The binder covered a stretch of β-strands and adjoining loops on a bacterial DUF2283 domain-containing protein, where a tyrosine and several aliphatic side chains lay among charged and polar groups.

Target sequence: MATVTKPSTKTQQIIARVLDIGRQIAQLGNEDIWLSYDREADVLYVNFGNRQKATDTIALNEIGVLLRYQGKKLVGITVLEVSKRVKGEQG

Starting minibinder, 86 residues: SEEAREIVEDVVRELKENRGKLSPKEHREKLKAALAAAREAYGEIPPHIRDNRLEDLEAAVENPGISQEIAERIAEILVIILRRNR

All structures and binding outcomes here were computed, not measured. Target residues are identified as such, and all others belong to the binder. Helix 3 lay against target Y45 and R68, the following loop met target N61, and helix 4 reached target D38, E40 and E81. Each round introduced replacements into the best design so far, called the parent.

In round 1, a binder given A60R, R73H and I80R was predicted to bind far worse. In the parent, R73 formed a salt bridge with target E81, I80 rested on target E40 and A41, and A60 grazed target T57 and L66. A lost charge pair or crowding by the new arginines might have been responsible, but the variant could not be placed reliably.

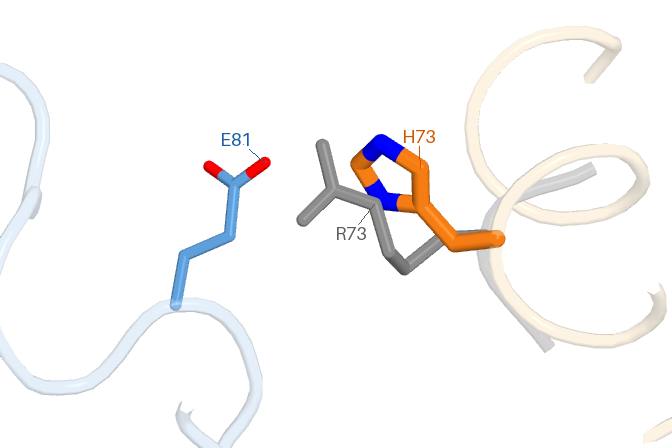
R73H near target E81, overlaid on the parent's pose, with the old side chain gray, the new one orange and target residues blue. Each close-up shows one of several predicted models, with close polar atoms joined by dashes; the discussion ignores those that don't recur across predictions.

In round 2, L57A, R73Y and R84V greatly weakened predicted binding. L57 had packed against target Y45, and R84 had paired with target D38 and E40. The new pose was uncertain, but trimming the leucine and removing two positive charges plausibly cost both packing and attraction.

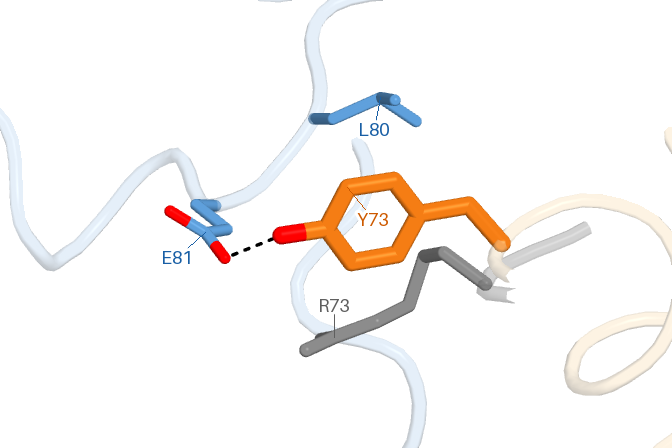
R73Y beside target L80 and E81.

Round 3 combined D56E, A59M and R84L, and modelled binding was far poorer than the parent's. D56 had hydrogen-bonded to target N47 and paired with target R51 and R68, while A59 skimmed target A54 and T57. Leucine could not replace the salt bridges of R84, although without a dependable pose the cause remained open.

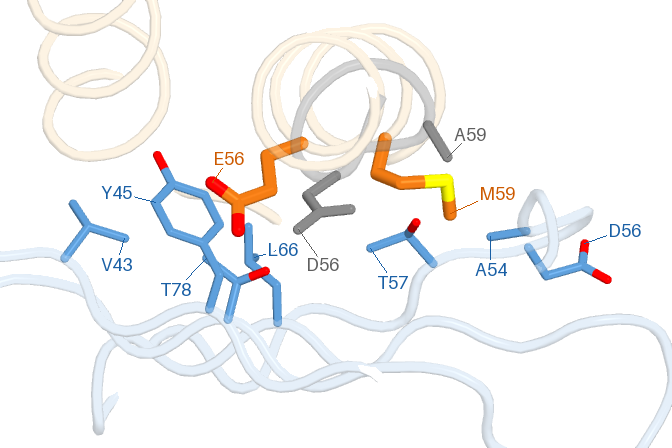
D56E and A59M overlaid on the parent's pose, near target Y45, A54, T57 and L66.

Engineered into the parent in round 4, R53M, E55P and I70L loosened predicted binding. R53 had bonded to target S36 and D38, and I70 had touched target N61 and L80. E55 made little contact, but proline there could have distorted helix 3. The new contacts were unresolved.

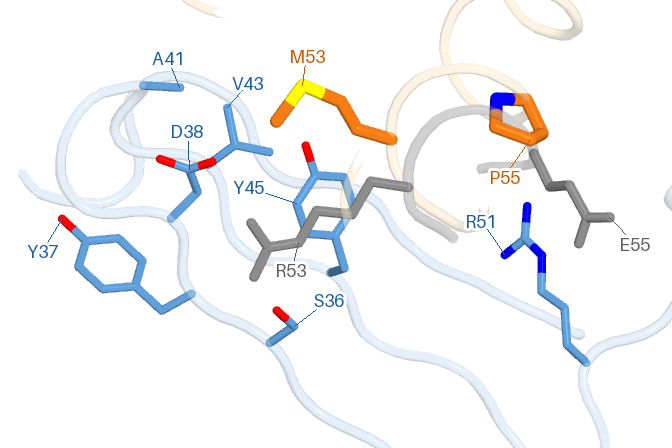
R53M and E55P with target S36, D38, Y45 and R51.

The round 5 variant, L57D with I81V, was expected to bind far less tightly than the parent. Both original residues faced target Y45, I81 only marginally. No reliable pose emerged, but a carboxylate seemed a poor substitute for leucine against an aromatic ring.

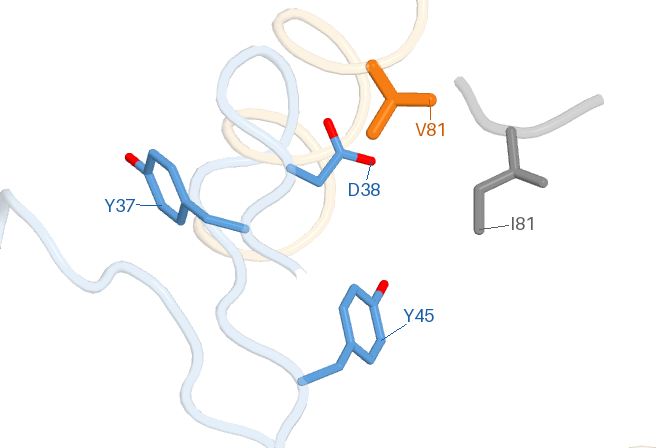
I81V overlaid on the parent's pose, near target Y37, D38 and Y45.

In round 6, I66L, R73M and I80V were very harmful to predicted binding. I66 had only brushed target A59 and N61. Methionine could not pair with target E81, and valine offered less surface to target E40 and A41, though the structure was too uncertain to confirm either explanation.

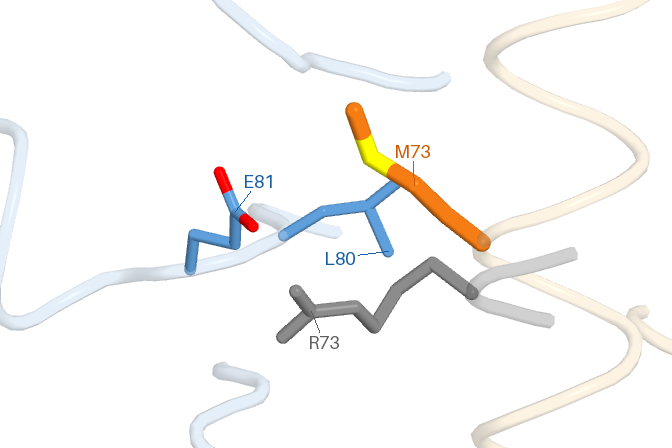
R73M beside target L80 and E81.

Given D56W and R73N in round 7, the binder was predicted to bind far worse. Its placement was unclear, but a bulky, neutral indole probably fitted badly where aspartate had engaged target N47, R51 and R68. Asparagine also removed the charge facing target E81.

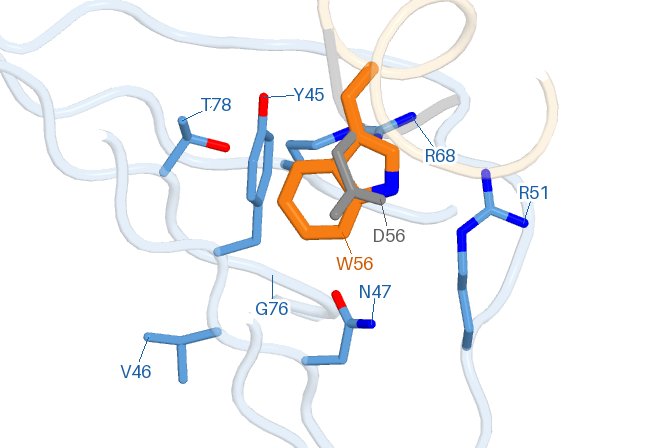
D56W among target Y45, N47, R51 and R68.

In round 8, the helix 3 replacements R53S, D56E and L57E weakened modelled binding. They removed a salt-bridge partner of target D38, lengthened the acid facing target R68 and put charge where leucine had met target Y45. With no trustworthy pose, their roles were unclear.

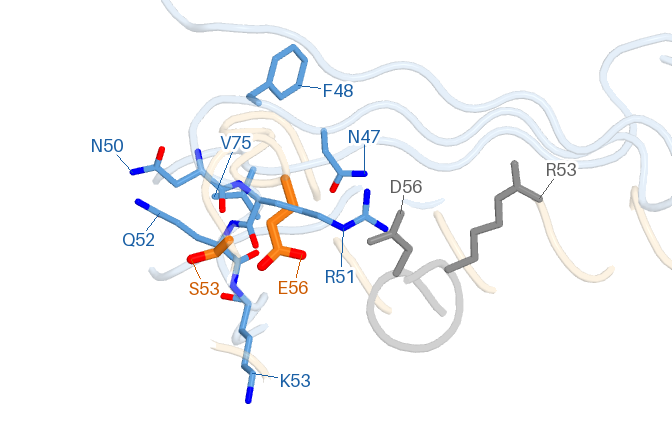
D56E and R53S overlaid on the parent's pose, with target N47, R51 and K53.

For G65D with R73Q in round 9, computed binding fell below the parent's. The G65 backbone had hydrogen-bonded to target N61, and aspartate may have disfavored that loop shape, while glutamine lacked the charge to pair with target E81. The resulting geometry was undetermined.

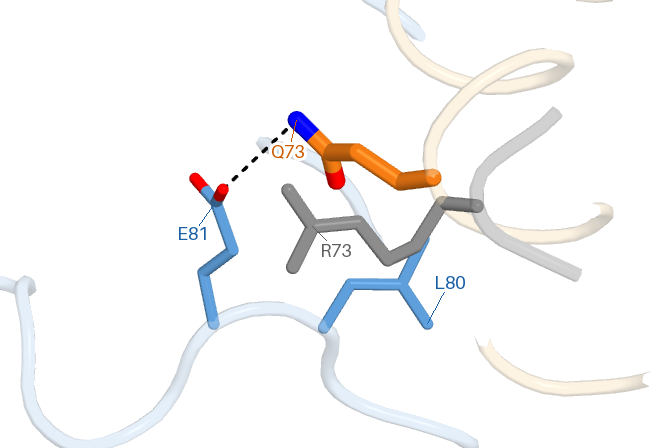
R73Q beside target L80 and E81.

Introduced in round 10, S67K, R73K and I80K loosened predicted binding. S67 had sat against target N61, where lysine may have been too long. Keeping a positive charge at 73 and adding one near target E40 did not suffice, and the variant had no well-defined pose.

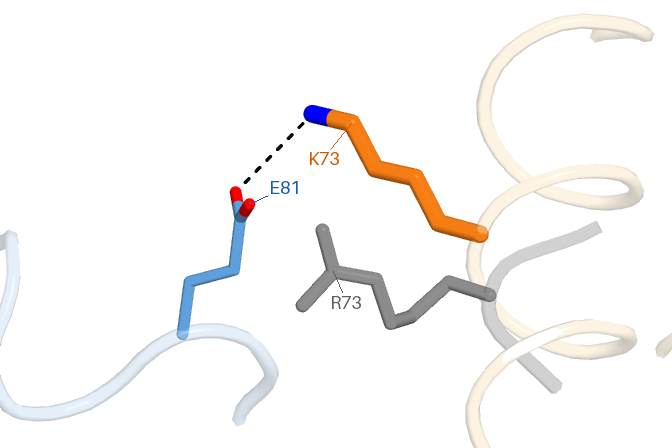
R73K beside target E81.

The round 11 variant, L57E with A60G, was expected to bind far less tightly. Its contacts could not be assigned, but glutamate probably spoiled the nonpolar contact with target Y45, and glycine may have destabilized helix 3.

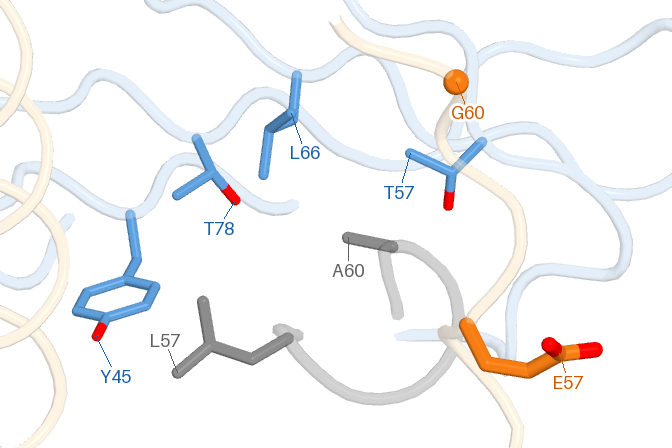
L57E and A60G overlaid on the parent's pose, near target Y45, T57, L66 and T78.

In round 12, D56N, I80G and R84K were harmful to modelled binding. They neutralized the partner of target R51 and R68, removed the side chain lying on target E40 and A41, and altered the group bridging target D38 and E40. Any of these could have mattered, and the pose was unreliable.

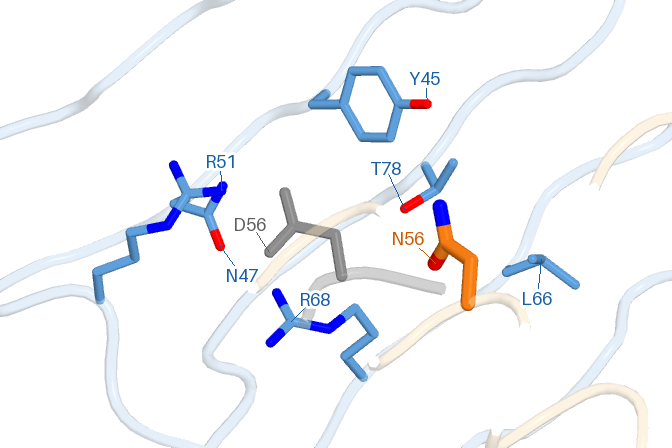
D56N overlaid on the parent's pose, among target Y45, N47, R51 and R68.

With E55D, N63W and I77Y in round 13, the binder was predicted to bind worse. N63 had hydrogen-bonded to the backbone of target T57, and I77 had nestled against target A41 and V43. Large aromatic rings may have overfilled these sites, although no firm placement supported this.

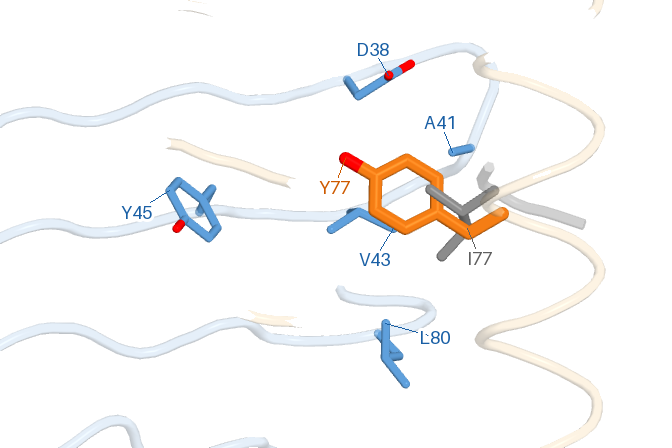
I77Y near target A41, V43, Y45 and L80.

In round 14, D56E and A60S left predicted binding about as it was, so the starting design remained the parent. E56 still engaged target Y45, N47 and R68 but lost the salt bridge to target R51, while S60 made firmer contact with target L66. Glutamate at 56 was therefore tolerable in this setting, suggesting that the accompanying replacements contributed to the losses in rounds 3 and 8.

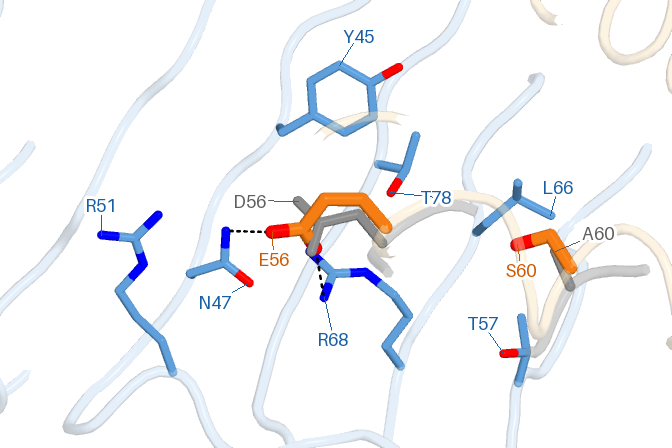
D56E and A60S with target Y45, N47, R51, L66 and R68.

For I49L, I70V and I77V in round 15, computed binding was better than the parent's, and this variant became the new parent. V70 kept target N61 but lost target L80, V77 retained target A41 and V43, and residue 49 had no steady contact before or after. Elsewhere, N52 gained packing against target Y45 and a hydrogen bond to target N47, D56 exchanged target Y45 for target L66, and R53 lost its contacts with target D38. The smaller valines may have let the helices settle differently, but no replacement was tested alone.

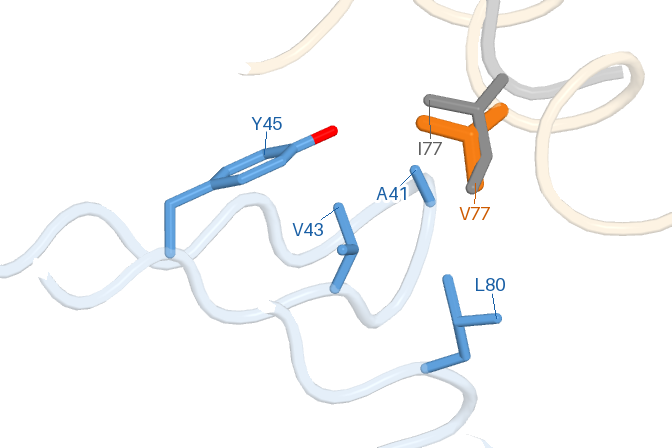
I77V near target A41, V43, Y45 and L80.

Engineered into that parent in round 16, H48N and R53V greatly tightened predicted binding and were kept. H48 had scarcely reached target R51, whereas N48 made a backbone hydrogen bond with target S36. V53 gave up the arginine's bond to target S36 and only grazed target Y45, against which L49 now packed. E55 also gained a hydrogen bond to the backbone of target A54. Removing a long arginine that had already lost its salt bridge possibly let the loop approach, though the two replacements could not be credited separately.

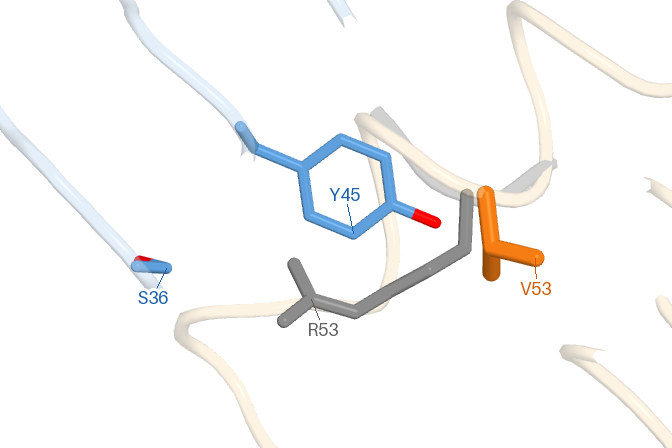
R53V with target S36 and Y45.

The best design carried H48N, I49L, R53V, I70V and I77V, and was predicted to bind far better than the start, with a confidently modelled interface.

Final sequence: SEEAREIVEDVVRELKENRGKLSPKEHREKLKAALAAAREAYGEIPPNLRDNVLEDLEAAVENPGISQEVAERIAEVLVIILRRNR

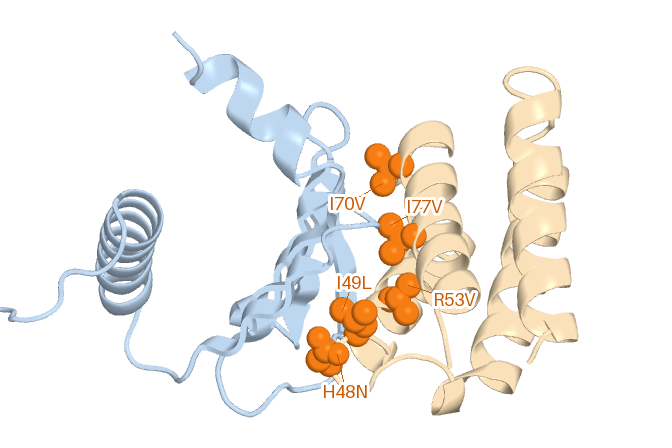
The final complex, with the target pale blue, the binder pale orange and side chains differing from the start as orange spheres.

Overall, the predictions favored aliphatic side chains of modest size over the target's nonpolar patches: L49 on target Y45, I66 and I74 on target L66, V77 on target A41 and V43, and I80 beside target A41. Around these they favored complementary charges, with E55, D56 and E58 facing the basic patch of target K53 and R68, and R84 facing target D38 and E40. Hydrogen bonds came from N48 to target S36, N52 to target N47 and R68, N63 to target T57, and the small G65 and S67 to target N61. Valine suited positions 53 and 70, while leucine at 57 and arginine at 73, the latter against target L80 and E81, were best retained. Although replacements were always tested in groups, the predictions argued against acids at 57, loss of charge at 56, 73 or 84, aromatic bulk at 56, 63 or 77, and proline or glycine within helix 3.